The target is a DUF3788 domain-containing protein from Proteiniclasticum.

Target sequence: MNVDSKKLQLLRTPLPEPTEEVLKEALGNTYGIYCQFLEGLNLEDIRLNWKFYKDGQAWLGKGIYGWTGPRGGRKETTVCWLSIWDGFFKVTVYVPDREKENMMNLPMKENLRKEIAETRKLGEKLRFFPVVFEVYTKETLEDLSKVLSFRKAVR

Starting nanobody, numbered sequentially along its chain: ELQLVESGGGLVQAGGSLTVSCAASGFTFDTRWMHWSRQAPGKERELVATILKRGTKTYADTVKGRFTISRDNAKNTLYLQMNSLKPEDTAMYYCARLTVRGGGKDYWGQGTQVTVSG

In silico complex, binder last:
């Protein structure tokens, strides 16, 4: 592993917006895999909303799942966050600490299982830990899909 | 040496048109996303238009439909055609090559003043 490799985030200005044409150019060879990821989100009824966040100076995609709650009101939760990088996209799933053991039981690759086991929560008050996917190839989509389906079911 | 030199600014009446140009040198122009930005007195710079290397164009809502960004890769020149100009378009206009990658430096020209009277 090259420890000194730089990973560069793209779309760090308000223009251009992440339209199809912009994302195709930003992701290059990875764009086809991004399209497969979008199809997976659609099958899971996860909506992707892009917004430019001034705090971090970047366009981020927010993956939102909505449902009807026990009292009949509409509920929604953020299941993932997307960012665009030079040659890949990153998907971050924030999982409640209480669900860590349940997540460790998913049929996932051993390297991902080890990574989750070593992950620390974001902070003392937030009680969440991040699961991070850097998607360069379609091989990564298998575990990502399992984690998204898991996160979607968390209440 | 990387240089961006804007020209074509001036005074124009409201409703009028003006084209500003940017001569670029010191880098491979046709492989870069290029931007026009503007800064009015007392305000922060705002991006107004972007052109990607394949020619895809995007605009801020405030100029959409009135401004057109274009490039001539043979001349290493970026253009901004501004139509239906309004007094609120008065600003210093900057050509920019913005590094959309973390850790890189943004490059700006010195700017060309556009003043819309009326």
């Amino acid at each position: 592993m090259n420890v000194d490799s730089k990973k560069l985030q793209l779309l760090r200005t308000p223009l251009p917006e992440p339209t199809e044409e912009v994302l195709k150019e930003a992701l290059g060879n990875t764009y086809g895999i991004y399209c497969q990821f979008l199809e997976g989100l659609n099958l899971e009824d996860i909506r992707l909303n892009w917004k430019f966040y001034k705090d971090g100076q970047a366009w981020l995609g927010k993956g939102i799942y909505g449902w009807t709650g026990p009292r009949g009101g509409r509920k929604e939760t953020t299941v993932c966050w997307l960012s665009i990088w030079d040659g890949f996209f990153k998907v971050t799933v924030y999982v409640p600490d209480r669900e860590k053991e349940n997540m460790m039981n998913l049929p996932m690759k051993e390297n991902l299982r080890k990574e989750i086991a070593e992950t620390r929560k974001l902070g003392e008050k937030l009680r969440f830990f991040p699961v991070v996917f850097e998607v360069y190839t379609k091989e990564t989509l298998e575990d990502l899909s399992k984690v998204l389906s898991f996160r979607k079911a968390v209440r | 040496e990387l240089q961006l030199v804007e020209s074509g600014g001036g005074l124009v009446q409201a409703g009028g048109s003006l084209t500003v140009s940017c001569a670029a040198s010191g880098f491979t122009f046709d492989t870069r996303w290029m931007h026009w930005s503007r800064q009015a007195p007392g305000k922060e710079r705002e991006l107004v238009a972007t052109i990607l290397k394949r020619g895809t164009k995007t605009y801020a809502d405030t100029v959409k439909g009135r401004f057109t960004i274009s490039r001539d890769n043979a001349k290493n020149t970026l253009y901004l055609q501004m139509n239906s100009l309004k007094p609120e378009d008065t600003a210093m206009y900057y050509c920019a090559r913005l590094t959309v990658r973390g850790g890189g430096k943004d490059y700006w020209g010195q700017g060309t003043q556009v003043t819309v009277s009326g």

All structures and outcomes here were predicted by computation, and none was measured in the laboratory.

The first candidate made two mutations in the binder, W33Y/R101L. W33, in CDR1, lay against target L11, P16 and A26 and hydrogen-bonded to E25, while R101, in CDR3, touched target L8 and L10 and formed a salt bridge with D86. Predicted binding was greatly reduced. The binder could not be placed reliably, so its new contacts were unknown, and either mutation could have been responsible. The starting nanobody remained the working design.

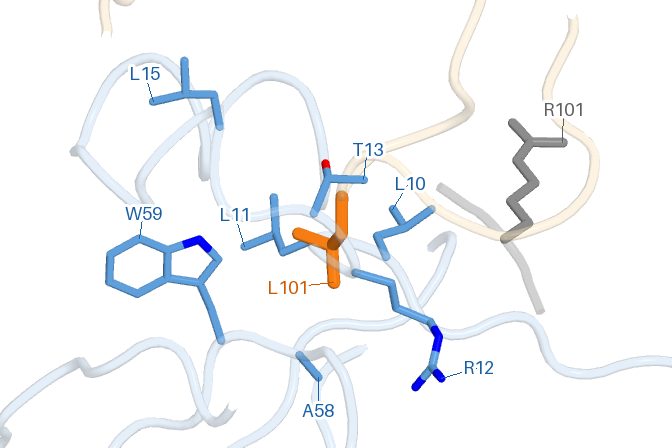
R101L is overlaid on the earlier pose near target L10, L11 and R12, with the old side chain gray, the new one orange and target residues blue. These views use one predicted model apiece and draw its polar contacts as dashes; some don't hold up in repeat predictions, and the text doesn't count them.

W33L/V100Q changed the same tryptophan along with CDR3's V100, which rested against target L10. Again predicted binding was sharply reduced, with no dependable model of the complex. Leucine lacks tryptophan's broad ring and hydrogen-bond donor, and glutamine brings polarity to a hydrophobic contact, so both were plausible causes.

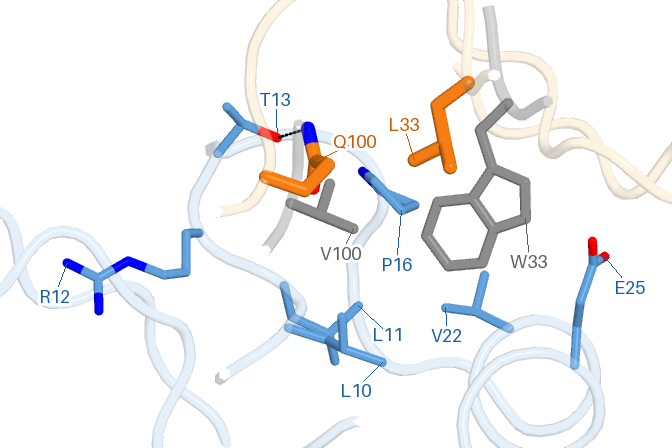
W33L/V100Q is shown with target L10, L11, P16 and E25.

T56S/Y59L altered CDR2, where T56 contacted target E21 and Y59 only grazed L15. Predicted binding was essentially unchanged, and the pair was not kept. S56 had little contact with E21, and L59 just brushed L15. Elsewhere, binder W33 gained target V22 while binder L52 lost P16. Neither original side chain appeared to contribute much.

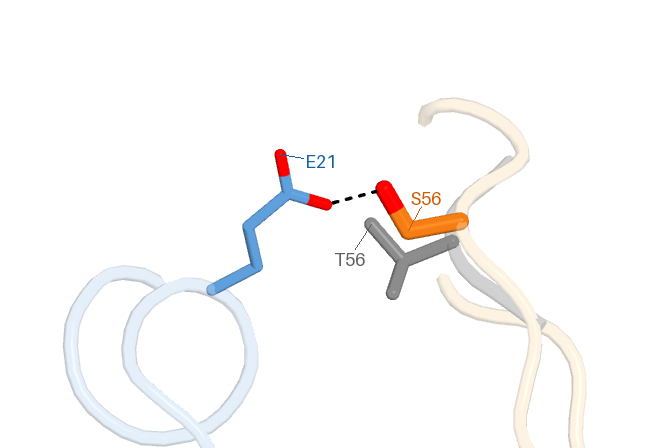
T56S is shown beside target E21.

G102S added a side chain to a CDR3 glycine that lightly touched target L8, Q9 and R12. This reduced predicted binding and left the binder's placement uncertain. Such faint contacts did not explain the loss, though the loop may have needed glycine's small size or backbone freedom.

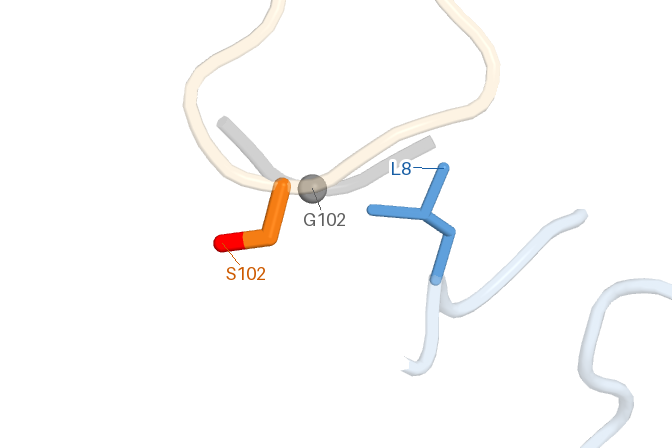
G102S is overlaid on the earlier pose near target L8.

T56Y returned to the CDR2 threonine beside target E21. Predicted binding improved, and this candidate became the working design. The tyrosine kept the E21 contact and also reached target V22. Its ring probably covered hydrophobic surface beyond the reach of threonine or serine.

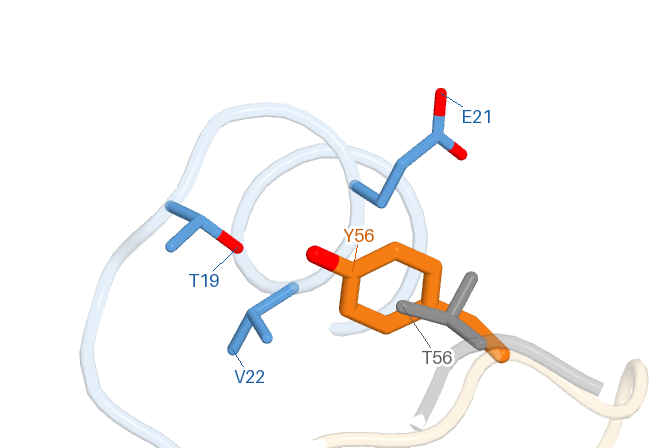
T56Y is shown with target T19, E21 and V22.

Y56K exchanged that ring, lying against target E21 and V22, for a flexible, positively charged chain. The result was a large reduction in predicted binding, so Y56 stayed. No reliable complex emerged. Although lysine might seem a natural partner for E21, surface coverage apparently mattered more here than opposite charge.

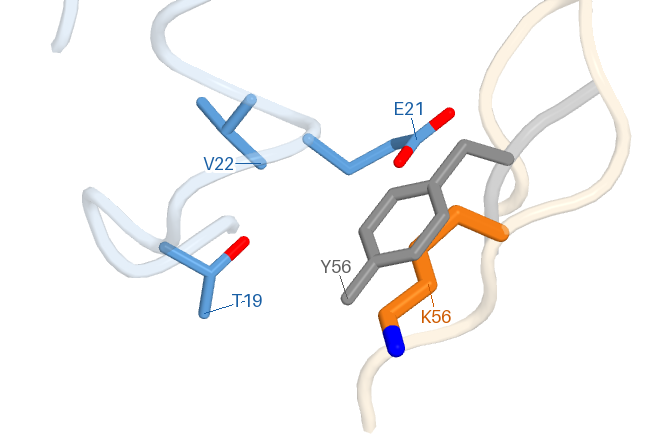
Y56K is shown with target T19, E21 and V22.

Next came K53H/T58N in CDR2. K53 leaned against target E25 and made a backbone hydrogen bond to it, while T58 now only skimmed L15 and P16. Predicted binding was reduced. Yet H53 hydrogen-bonded to E25, and N58 contacted P16 and bonded to the backbone of target E17. These contacts did not account for the decline, although new hydrogen bonds need not repay the cost of stripping water from polar groups.

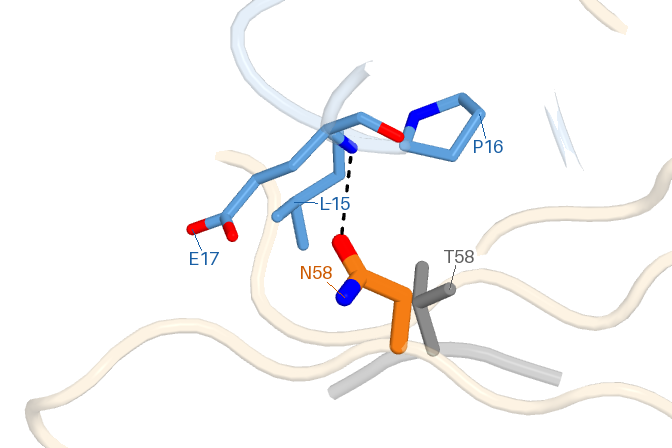
T58N is shown with target L15, P16 and E17.

R101W replaced the CDR3 arginine, which in the working design's model now lay against target R12. Predicted binding was strongly reduced, and the new contacts could not be established. A rigid, neutral ring was presumably a poor substitute for a long, charged chain, although the D86 salt bridge was already absent from that model.

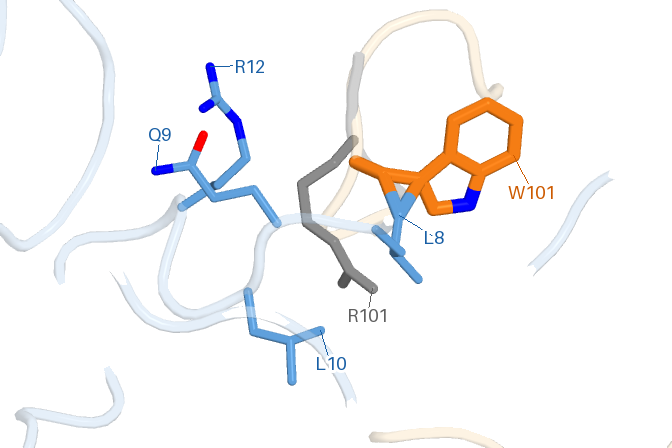
R101W is shown with target L8, Q9, L10 and R12.

W33R changed only the tryptophan that touched target L11, P16 and A26 and bonded to E25. On its own it greatly reduced predicted binding, leaving no trustworthy placement. Arginine could in principle pair with E25, so the loss suggested that the ring's fit against the nonpolar residues was important.

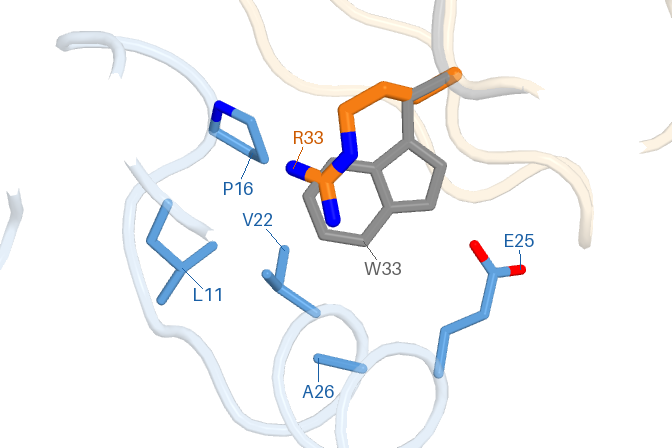
W33R is overlaid on the earlier pose among target L11, P16, E25 and A26.

W33V/Y59D removed the same ring from target L11, P16 and A26 and put an acid where Y59 grazed L15. A steep reduction in predicted binding followed, without a credible complex. Valine was probably too short to span the tryptophan's patch, though the aspartate may also have contributed.

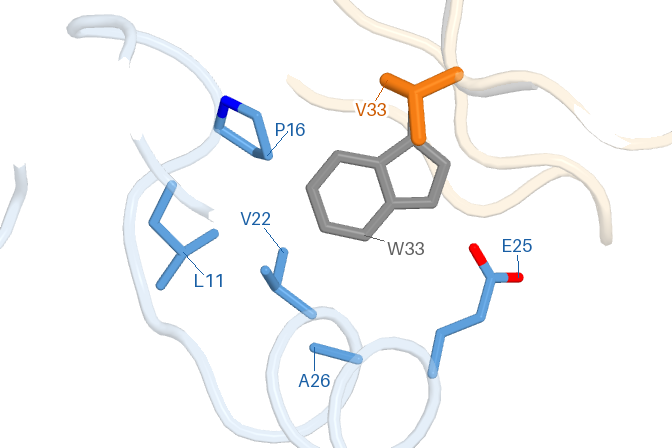
W33V is overlaid on the earlier pose among target L11, P16, E25 and A26.

T50F/T58M enlarged two CDR2 threonines. T50 sat against target P16, and T58 lightly touched L15 and P16. Predicted binding was heavily reduced, and the binder's position was unresolved. Both replacements were more hydrophobic, but one or both may have crowded the target's proline.

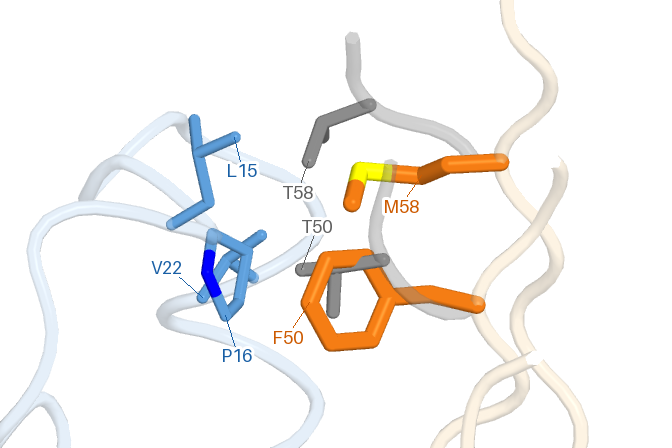
T50F/T58M is shown with target L15, P16 and V22.

In W33R/R101Y, the tryptophan over target L11, P16 and A26 was replaced together with the arginine beside R12. Predicted binding was far reduced, with no reliable contacts to inspect. Since W33R alone had produced a large loss, this revealed little about tyrosine at 101.

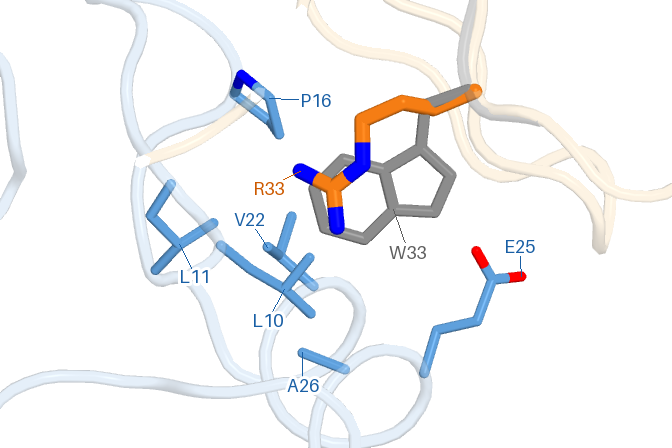
W33R is overlaid on the earlier pose near target L10, L11, P16 and E25.

L52F/T58N changed CDR2's L52, nestled among target P16, V22 and E25, and the threonine skimming L15 and P16. The pair reduced predicted binding severely and gave no convincing arrangement. N58 had been accommodated in an earlier complex, which cast suspicion on phenylalanine's bulk, but neither mutation was tried alone.

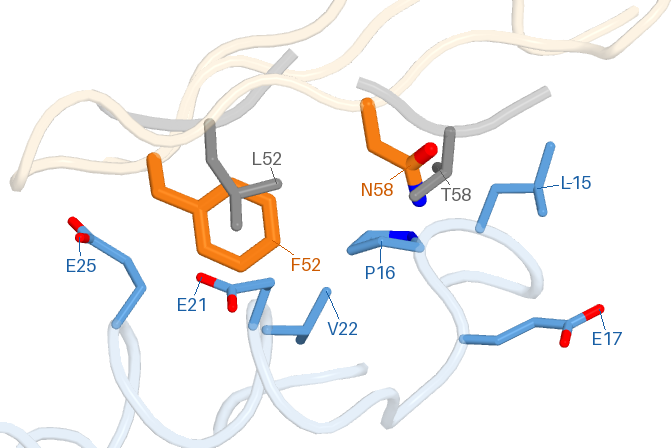
L52F/T58N is shown with target L15, P16, V22 and E25.

K53R/V100S altered the lysine whose backbone bonded to target E25 and the CDR3 valine, which by now had no steady target contact. Predicted binding was greatly improved, and both mutations joined T56Y in the working design. R53 kept the backbone bond, and S100 only brushed target L8 and L10. The gains appeared elsewhere in the binder: W33 pressed against target E25, T99 met L8, and R101 regained its salt bridge with D86. Serine may have let CDR3 settle differently, and arginine may have suited the acidic surroundings, but their contributions could not be separated.

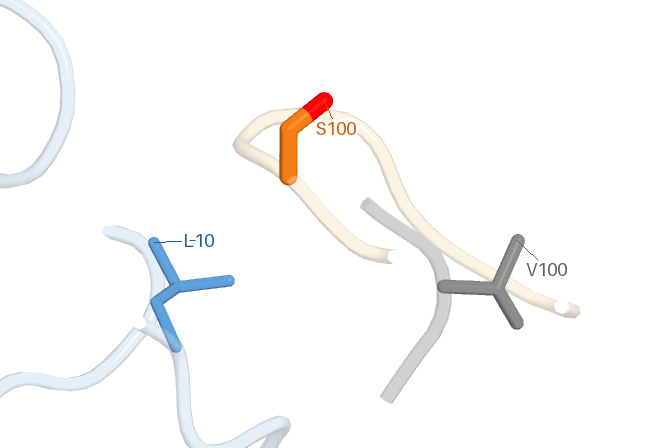
V100S is shown near target L10, with the old binder overlaid on the new pose.

R101H/G102F changed neighboring CDR3 residues. R101 now contacted target A26 and its salt-bridge partner D86, while G102 made a backbone hydrogen bond to D86. Predicted binding was drastically reduced, and no dependable structure resulted. The shorter, mostly neutral histidine would be unlikely to preserve the salt bridge, and phenylalanine might have distorted the loop.

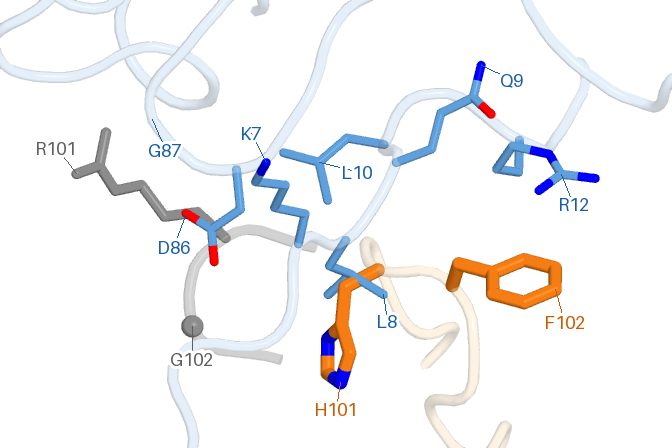
R101H/G102F is overlaid on the earlier pose near target L8, L10, D86 and G87.

W33R was then made in the updated working design, where the tryptophan touched target L11, P16, V22, E25 and A26 and still bonded to E25. Once more predicted binding was greatly reduced and the placement uncertain. The gains elsewhere apparently could not compensate for losing the ring.

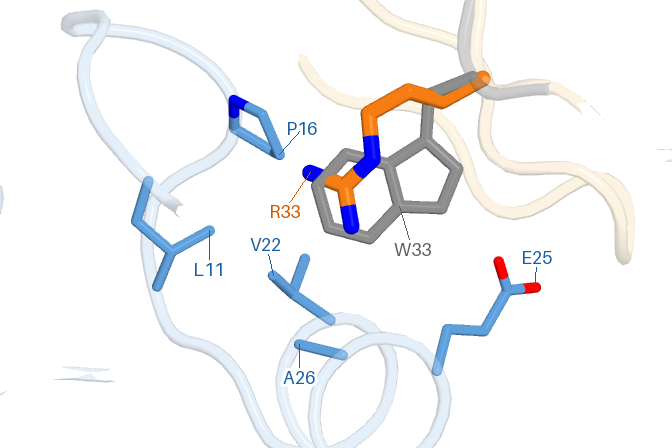
W33R is overlaid on the earlier pose among target L11, P16, V22, E25 and A26.

W33M put a flexible, nonpolar chain in place of the ring spanning that same patch. It too left predicted binding much reduced, with no reliable complex. Hydrophobicity alone seemed insufficient without tryptophan's flat shape, its hydrogen bond to target E25, or both.

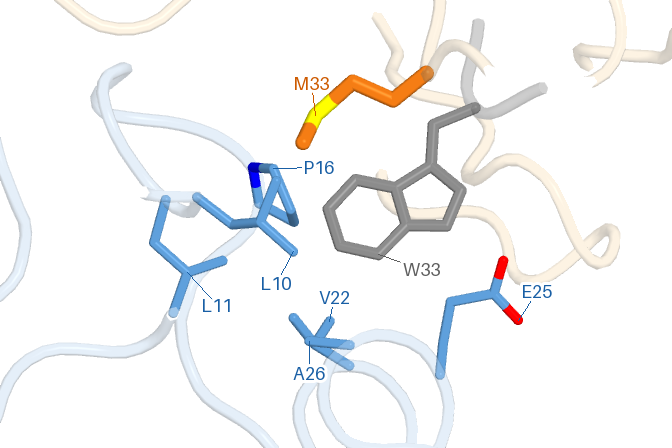
W33M is shown with target L11, P16, V22, E25 and A26.

The best design overall carried K53R/T56Y/V100S. Its predicted binding was greatly improved over the start, and its interface was modelled with confidence.

Final sequence: ELQLVESGGGLVQAGGSLTVSCAASGFTFDTRWMHWSRQAPGKERELVATILRRGYKTYADTVKGRFTISRDNAKNTLYLQMNSLKPEDTAMYYCARLTSRGGGKDYWGQGTQVTVSG

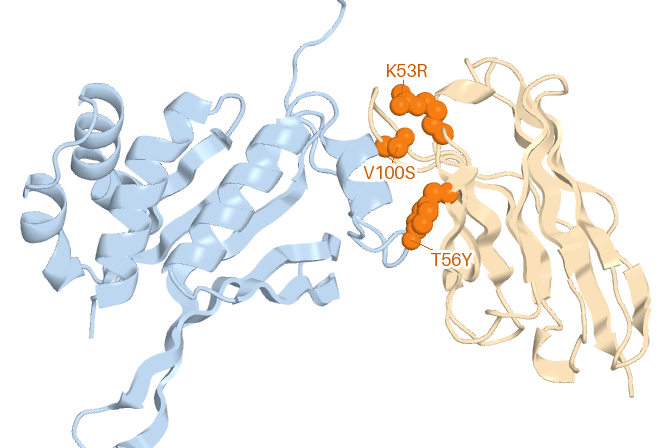
The whole final complex is shown with the target pale blue, the binder pale orange and side chains that differ from the start as orange spheres.

Taken together, the predictions favored a binder that covered the target's loop from L8 to P16 and its helix from E21 to A26, while reaching D86. Binder W33 bridged loop and helix, and every candidate that replaced it fared far worse. Around it, framework L47 met target T13 and L15, while binder T50, L52 and T58 gathered around P16, where their original, moderate sizes seemed to suit. Tyrosine was preferred at binder position 56, covering target E21 and V22 and, in the final model, hydrogen-bonding to T19.

The favored polar contacts were backbone hydrogen bonds from binder R53 and R54 to target E25, and the hold of binder R101 and G102 on target D86. Arginine at 53 and a small, polar serine at 100 were supported only as a pair. The predictions argued against replacing binder W33, R101 or G102, against lysine at 56 and, less certainly because those mutations came in pairs, against bulky rings at 50 and 52.